# Reading an antibody interface on a transposase

The surface this antibody covers is a patch of helices and connecting loops, where charged side chains mix with aromatic rings and small alanines. It belongs to an IS3/IS911 family transposase from Alphaproteobacteria. All structures and binding outcomes here are computed rather than measured.

Target sequence: MGKANFTEDFKRDAVVQITERGYPVAEVAARLGISKYSLYEWRKRYGKPAAVARDDDQAAEVRRLKRELQRVTEERDILKKAAAYFAKDAK

Starting antibody Fv: VH: EVQLVQSGAEVKKPGSSVKVSCKASGGTSNNYEVSWVRQAPGQGLEWMGGIGILEGATNYAQKFQGRVTITADESTSTAYMELSSLRSEDTAVYYCARLEIFGPYYYSSWGQGTLVTVSS VL: NFMLTQPHSVSESPGKTVTISCTRSSGSIGEYLLYWYQQRPGSAPTTVIYRYDERPSGVPDRFSGSIDSSSNSASLTISGLKTEDEADYYCQSDDDVAEPDVFGGGTKLTVL

In silico complex, binder last:
């Protein structure tokens, strides 16, 4: 099965991660297993950006906060695992 | 580990073209990127462009737009960079670098470099 | 496009610590992935830091990376300097709008 057979819906969903959810292209590339060069091409084709205001300082701040929340959540989960491991070794 | 072996040094005249190859061995993934980076004598690294192998999508630095073409042949695991309308300032070492997309996402392999000398 | 500005050279004695800066001219330093490369004379570059502060396998932990949002810069810190650390060091990042990979101008590290 050819790996160049991405559906139109998949491409649109990938572009939504960049244009609406605000993830960096390279991060979306790594997560979905898609070259960033493909994502740039798909963004040109399917990326009808929201109004210009949504790509301003507020949009950048929202993206930053979402990444920080994800990072903090992942750190919390790691600490929960460490605490469970340490409690097991306590007795 | 993927190893990248580039084609040998070339001496070219102004106005001609050069095509440098970059052959991968030891890798089994078909989902990677190849970038081309050059370095003029005594100068820094300069990105020229790159290609994603799965769809062949390319992107080029504005400075080289119209003169550079990057291609790949999956059947031979080889990427190519062709630079046309050569000038003396194109004298440089040309490197290829490979990034595995499903990995820690950094250039994990670099070719040995290809010296291209442009002299009249 | 944006620029990444590095000092032209730094020097320090063996056993000491050096920090090489990389300042981004536009866009937030923490918004885009940033990398550090080492290039010894006559050799191809190798990656010593990825994703701001991660080390590839085989890179000693005396190499570390950090970012500082207030100065919009990244730093490569090398502790316990060895003579083999004498090399050129480049930072590299991108810009999702313009998309090209951009290298800093490079920093020559001399270990006396």
């Amino acid at each position: 099965m050819g790996k160049a057979n991405f559906t139109e819906d998949f491409k649109r969903d990938a572009v939504v991660q960049i244009t609406e959810r605000g993830y960096p292209v390279a991060e979306v590339a790594a997560r979905l297993g898609i070259s960033k060069y493909s994502l740039y091409e798909w963004r040109k084709r399917y990326g009808k950006p929201a109004a210009v205001a949504r790509d301003d300082d507020q949009a950048a701040e929202v993206r930053r906060l979402k990444r920080e929340l994800q990072r903090v959540t992942e750190e919390r989960d790691i600490l929960k695992k460490a605490a469970a491991y340490f409690a097991k070794d306590a007795k | 580990e993927v190893q990248l072996v580039q084609s040998g040094a070339e001496v070219k005249k102004p106005g001609s073209s050069v095509k440098v190859s970059c052959k991968a061995s030891g890798g089994t993934s078909n989902n990677y990127e190849v970038s081309w980076v050059r370095q003029a004598p005594g100068q820094g690294l300069e990105w020229m462009g790159g290609i994603g192998i799965l769809e062949g999508a390319t992107n080029y630095a504005q400075k080289f737009q119209g003169r550079v073409t990057i291609t790949a042949d999956e059947s031979t695991s080889t990427a190519y960079m062709e630079l046309s309308s050569l000038r003396s300032e194109d004298t440089a070492v040309y490197y290829c670098a490979r990034l595995e997309i499903f990995g820690p996402y950094y250039y994990s392999s670099w070719g040995q470099g290809t010296l291209v000398t442009v002299s009249s | 496009n944006f620029m990444l500005t590095q000092p032209h050279s730094v020097s320090e004695s063996p056993g000491k610590t050096v920090t090489i800066s990389c300042t981004r001219s536009s866009g937030s330093i923490g918004e885009y992935l940033l990398y550090w490369y080492q290039q010894r004379p006559g050799s191809a570059p190798t990656t010593v830091i990825y994703r701001y502060d991660e080390r590839p396998s085989g890179v000693p932990d005396r190499f570390s990376g950090s970012i500082d949002s207030s100065s919009n810069s990244a730093s490569l810190t090398i502790s316990g300097l060895k003579t083999e650390d004498e090399a050129d060091y480049y930072c590299q990042s991108d810009d999702d709008v313009a998309e090209p990979d951009v290298f800093g101008g490079g920093t020559k590290l001399t270990v006396l």

Binder residues carry H: for the heavy chain or L: for the light chain, and target residues have no prefix. Numbering is sequential along each chain. Each step mutates the best design so far, called the reference, and is compared with it.

## The light chain beside A26

Would D to R at position L:94 make binding worse or better? Far worse, by prediction, so the start remains the reference. This CDR-L3 aspartate grazes A26 and K36, and with arginine the antibody cannot be placed reliably on the target. A longer, positive side chain probably sits badly beside the positive K36.

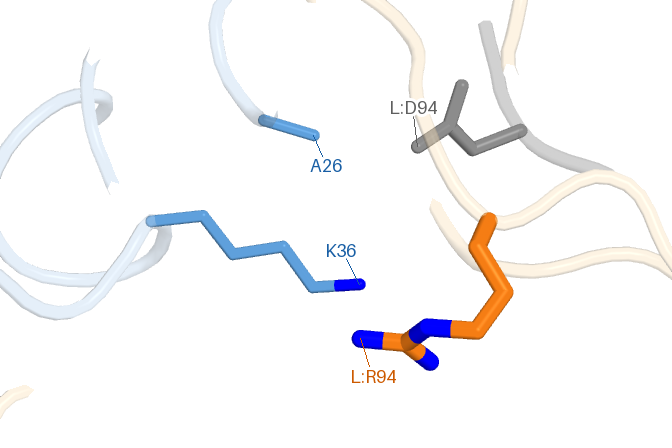
D to R at position L:94 is overlaid on the earlier pose, with the old side chain gray, the new one orange, and target A26 and K36 blue. Only one of the repeated predictions is pictured each time, with dashes for its possible hydrogen bonds; some don't hold up in repeat predictions, and the text doesn't count them.

Is L to F at position L:33 a good or bad idea for binding? A good one: predicted affinity rises, and this becomes the reference. The leucine in CDR-L1 rests on A26 alone, whereas phenylalanine also reaches E27 and A30, and neighbouring L:Y32 settles against P24. The broad ring seems to suit a helix face where small alanines leave room.

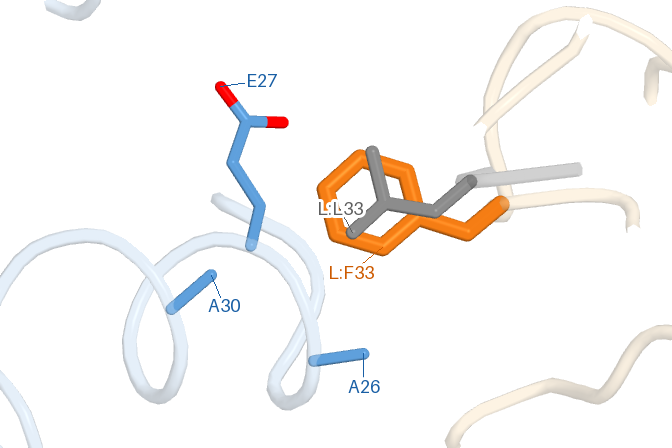
L to F at position L:33 is shown with A26, E27 and A30.

## The heavy chain around Y37 and S38

Should you prioritize a binder with N to L at position H:31, G to A at H:50 and G to M at H:52? No: predicted binding falls steeply, and none is kept. In the reference, H:N31 hydrogen-bonds to the G33 backbone, both CDR-H2 glycines skim Y37, and H:G52 also skims S35. The variant has no dependable pose. Leucine's side chain cannot make that bond, and larger residues may crowd Y37, but the effects cannot be separated.

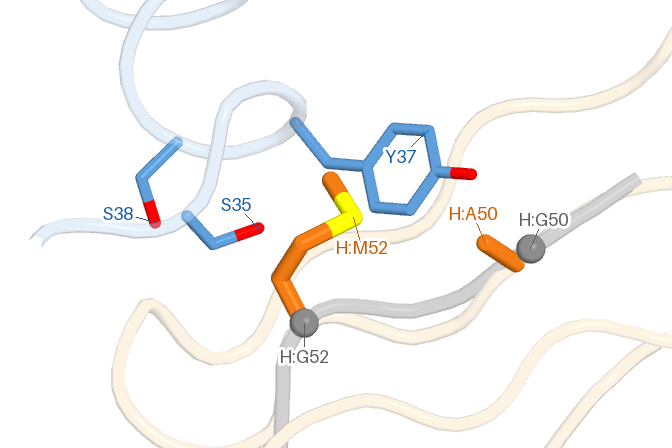
G to M at position H:52 and G to A at H:50 are overlaid on the earlier pose beside S35, Y37 and S38.

Would E to Q at position H:55 weaken binding or strengthen it? It is predicted to weaken it, so glutamate stays. That CDR-H2 glutamate lies against F6 and W42, hydrogen-bonds to S38 and W42, and forms a salt bridge with K11. Glutamine keeps F6 and S38 and finds backbone-mediated bonds with K3 and A4, but loses K11 and W42. Since the two side chains are nearly the same shape, the charge probably matters.

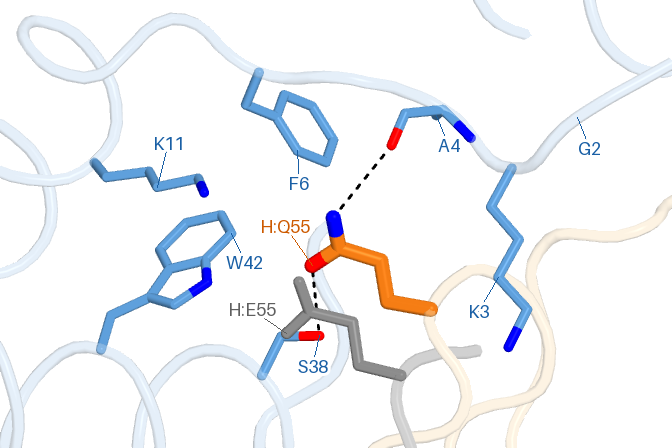
E to Q at position H:55 is shown with K3, A4, F6, K11, S38 and W42.

## The light chain at P24 and K36

How about E to R at position L:31, good idea or bad? Good: computed affinity rises, and the arginine joins the reference. The CDR-L1 glutamate only brushes P24. Arginine lies against that proline and hydrogen-bonds to the G22 backbone. A long, positive side chain appears to fit this loop better.

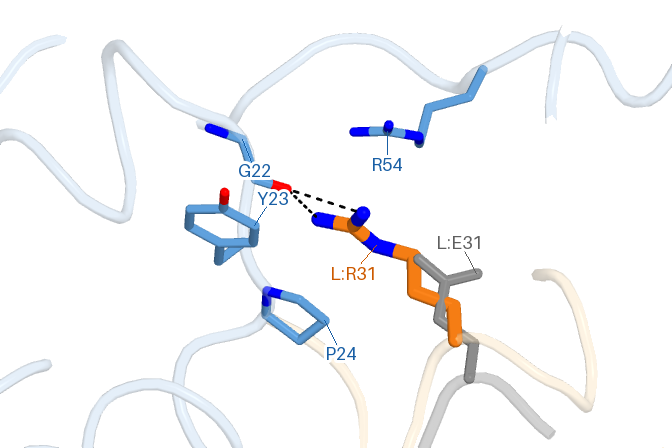
E to R at position L:31 is shown with G22, Y23 and P24.

Does D to Y at position L:101 deserve priority? No, modelled binding falls, and aspartate is retained. In CDR-L3 it forms a salt bridge with K36. Tyrosine hydrogen-bonds to that lysine and leans on both it and Y37, while L:D96 gains contact with P24. The added contact apparently does not repay the lost charge pair.

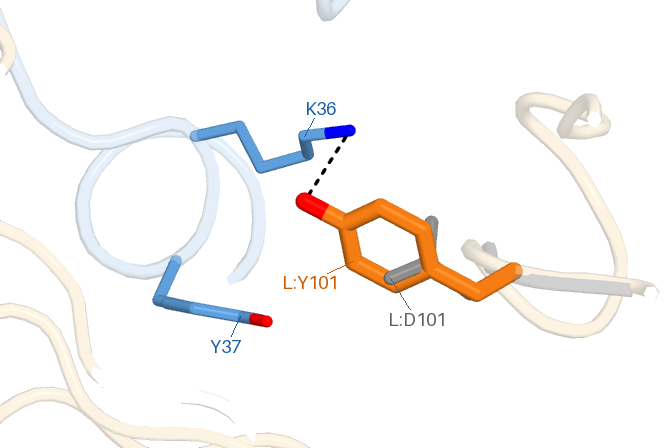
D to Y at position L:101 is shown with K36 and Y37, the old binder overlaid on the new pose.

## In and around the helix from K36 to K44

Suppose you combine E to Y at position H:33, G to W at H:52 and A to L at H:57: is binding worse or better? The prediction is far worse, and the reference stands. H:E33 in CDR-H1 hydrogen-bonds to S35 and the K36 backbone, H:G52 lies just by S35 and Y37, and H:A57 touches Y37 and E41. No trustworthy pose emerges with all three enlarged. Crowding is plausible, though no single mutation can be blamed.

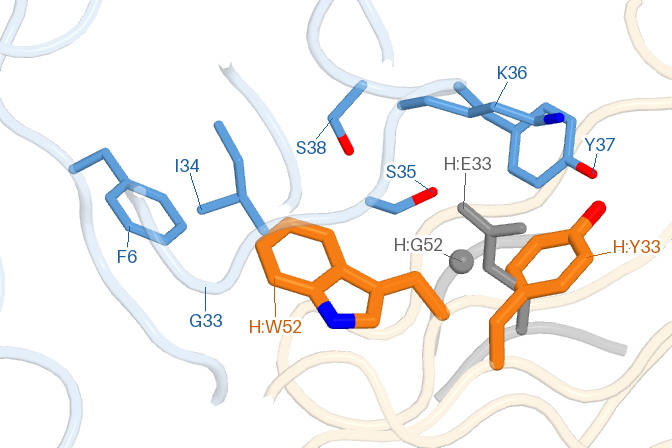
G to W at position H:52 and E to Y at H:33 are shown with S35, K36, Y37 and S38.

Is it a good or bad idea to make N to Q at position H:59, Y to D at H:105 and D to Q at L:96? Bad: predicted binding drops, and all are set aside. H:Q59 adds Y40 to its Y37 contact, and L:Q96 preserves the bonds to V25 and R43. However, H:D105 in CDR-H3 gives up the tyrosine's contact with A29 and A30. The pose also shifts: H:E33 trades its S35 bond for a salt bridge with K36, and H:E55 leaves W42 for I34 and S35. Any of these changes could contribute.

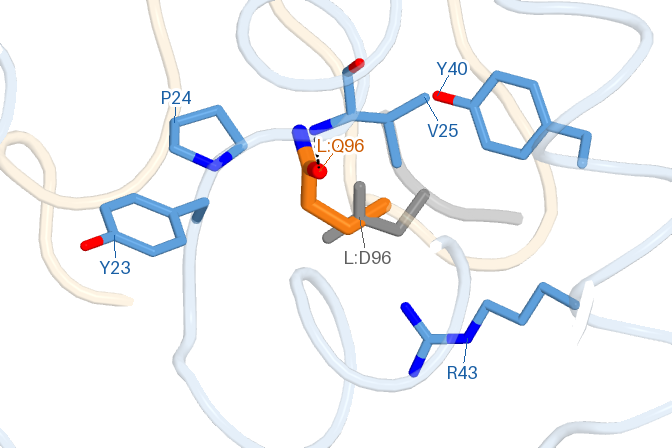
D to Q at position L:96 is shown with P24, V25, Y40 and R43.

When choosing binders to make, should you favor E to Y at position H:55? No, binding is expected to fall, so the reference is unchanged. Tyrosine touches F6, K11, S38 and W42, but the K11 salt bridge becomes a hydrogen bond, and the bonds to S38 and W42 disappear. As with glutamine, filling the site seems insufficient without the charge.

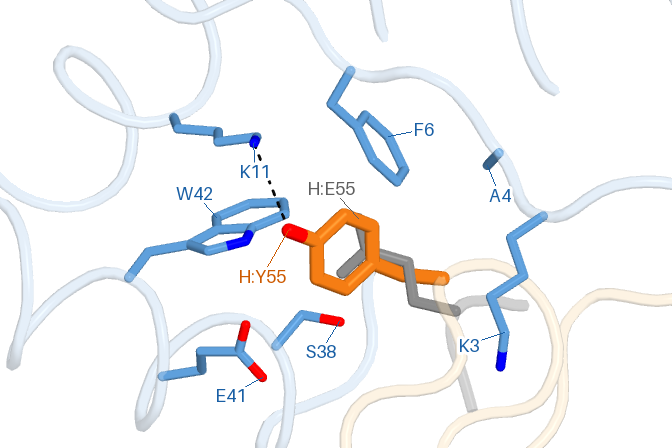
E to Y at position H:55 is shown with F6, K11, S38 and W42.

Would G to F at position H:52 make a worse binder or a better one? Worse, as modelled, and glycine stays. The ring presses on S35, Y37 and S38, where glycine makes almost no contact, and H:N59 reaches Y40. Meanwhile H:N31 loses its bond to the G33 backbone, suggesting that making room for the ring disturbs a neighbouring loop.

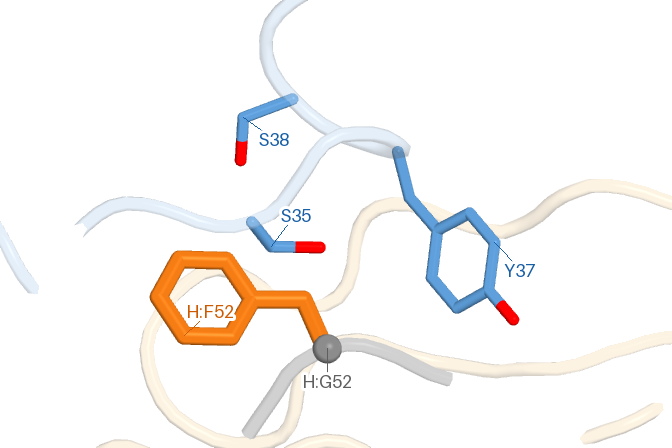
G to F at position H:52 is shown with S35, Y37 and S38.

What about T to N at position H:58, N to Y at H:59 and D to G at L:95, good idea or bad? Bad: computed binding drops, and none carries forward. H:Y59 touches Y40 as well as Y37, while H:58 and L:95 remain at the fringe. L:D96 loses its bond to the V25 backbone, perhaps because the adjacent glycine loosens CDR-L3, although this step does not isolate that effect.

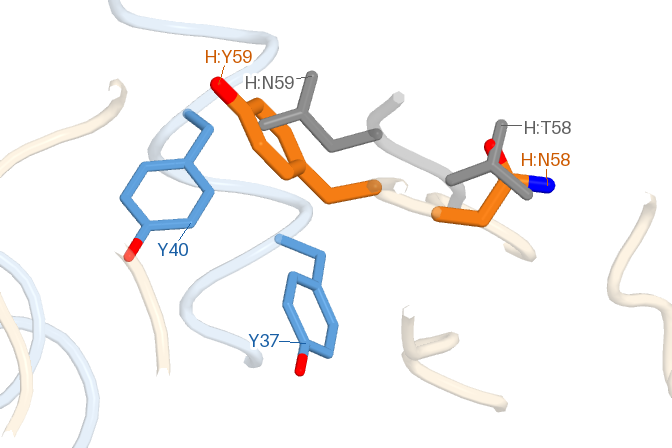
N to Y at position H:59 and T to N at H:58 are shown with Y37 and Y40.

Should G to I at position H:52 be a priority? No, predicted binding falls sharply, and glycine is kept. Isoleucine touches S35, H:E55 loses its hold on W42, and the bond to the K36 backbone passes from H:E33 to H:Y105. Isoleucine fares worse than the larger phenylalanine, so size is not the whole explanation. Branching close to the backbone may be especially awkward here.

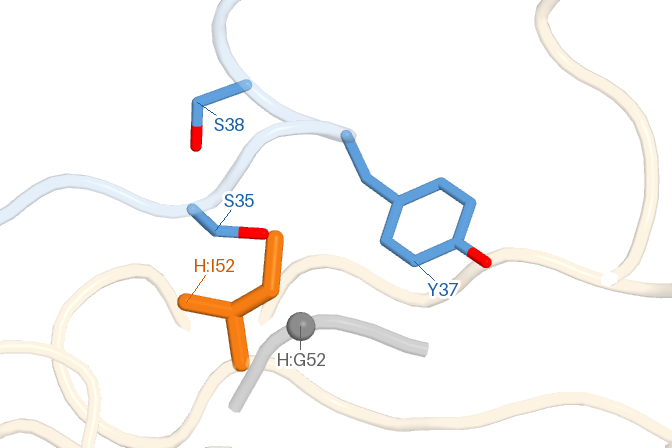
G to I at position H:52 is shown with S35, Y37 and S38.

Would E to I at position H:55 hurt binding or help it? It is predicted to hurt greatly, leaving the reference as it is. Isoleucine lies against A4, F6 and W42 but makes none of glutamate's polar bonds. Glutamine and tyrosine each retain some hydrogen bonding, which may explain their smaller losses.

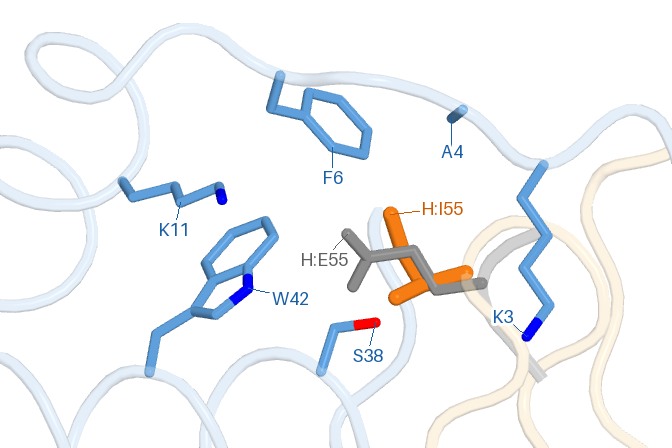
E to I at position H:55 is shown with A4, F6, K11, S38 and W42.

## Around the target's G33 and P24 loops

Taken together, are I to T at position H:53, I to L at H:101 and P to K at L:100 a good or bad idea? Good: predicted affinity rises, and all three enter the reference. H:53 makes no lasting contact before or after, H:L101 in CDR-H3 covers G33, I34 and S35 as isoleucine does, and L:K100 merely grazes Y40. Elsewhere, L:E99 gains a salt bridge with K44, H:Y105 reaches A26 and L:D96 meets P24, while H:E33 loses its S35 bond. The benefit may be indirect and cannot be assigned to one mutation.

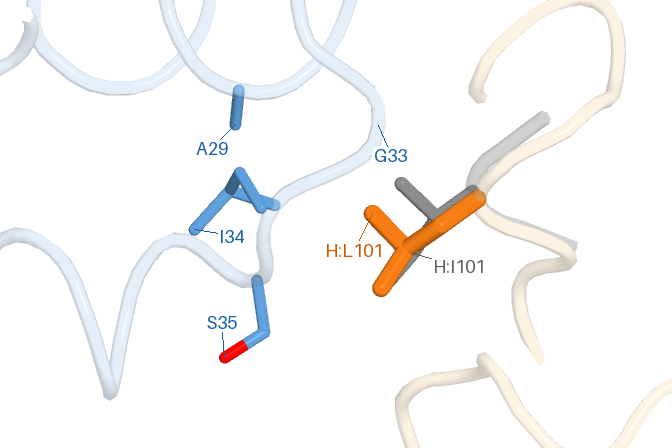
I to L at position H:101 is shown with A29, G33, I34 and S35.

Is there a reason to prioritize R to K at position L:31? Not particularly: predicted binding is about the same, and arginine stays. Lysine keeps the P24 contact without the G22 bond. This suggests that the bond is dispensable, and that the advantage over glutamate lies in charge or in contact with the proline.

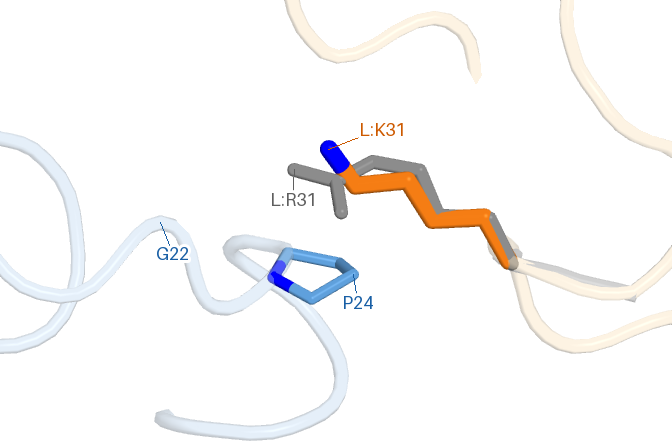
R to K at position L:31 is shown with G22 and P24, the old binder overlaid on the new pose.

Would G to T at position H:50, F to D at L:33 and D to L at L:96 leave binding worse or better? Far worse, by prediction, and none is adopted. The variant has no reliable pose, so only the old contacts offer clues. Threonine may crowd Y37, aspartate replaces a ring with a negative charge near E27, and leucine removes a polar side chain beside V25 and R43. Their separate costs are unknown.

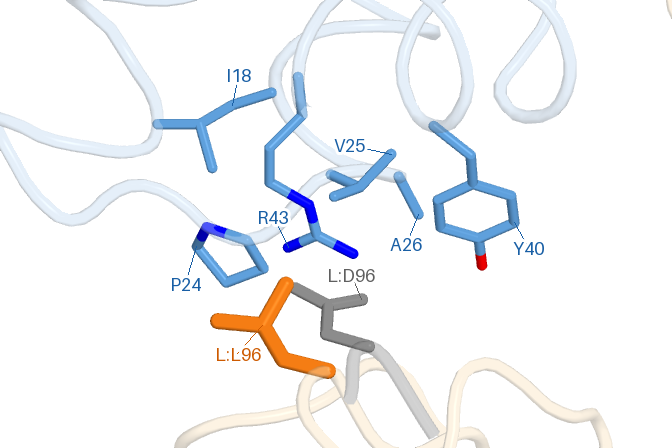
D to L at position L:96 is overlaid on the earlier pose beside P24, V25, Y40 and R43.

## The whole interface

The best design overall carries L to F at position L:33, E to R at L:31, I to T at H:53, I to L at H:101 and P to K at L:100. It is predicted to bind far better than the start, and its interface is modelled with confidence.

Final sequence: VH: EVQLVQSGAEVKKPGSSVKVSCKASGGTSNNYEVSWVRQAPGQGLEWMGGIGTLEGATNYAQKFQGRVTITADESTSTAYMELSSLRSEDTAVYYCARLELFGPYYYSSWGQGTLVTVSS VL: NFMLTQPHSVSESPGKTVTISCTRSSGSIGRYFLYWYQQRPGSAPTTVIYRYDERPSGVPDRFSGSIDSSSNSASLTISGLKTEDEADYYCQSDDDVAEKDVFGGGTKLTVL

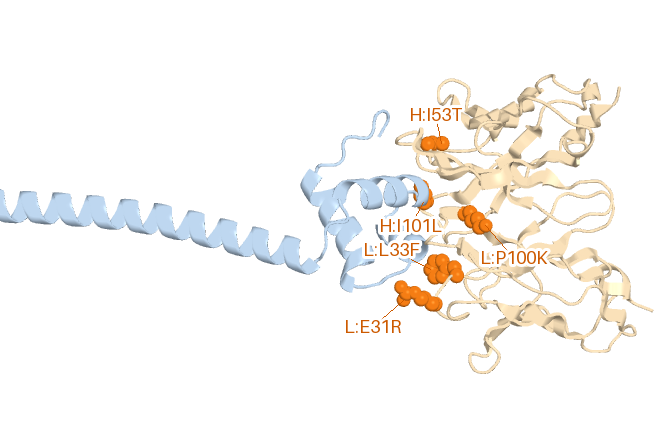
The final complex shows the target in pale blue and the binder in pale orange, with side chains that differ from the start as orange spheres.

On the light chain, the predictions favor an aromatic ring at L:33 against A26 and E27, and a long, positive side chain at L:31 against P24. They also favor aspartates at L:94 and L:101, both paired with K36 in the final model. On the heavy chain, they favor glutamate at H:55, which combines a K11 salt bridge with hydrogen bonds to S38 and W42, and glycine at H:52, which leaves room beside S35 and Y37.

Other positions support the modelled interface without having been tested alone. H:E33, H:S35, H:W47, H:A57 and H:N59 surround Y37, while H:L101 covers the G33 loop and H:Y105 the nearby alanines. L:D96 bonds to V25 and R43, and L:E99 pairs with R43 and K44.

The predictions argue against adding bulk at H:52, removing the negative charges that face K11 and K36, or trading a salt bridge for a larger side chain simply because it touches more of the target.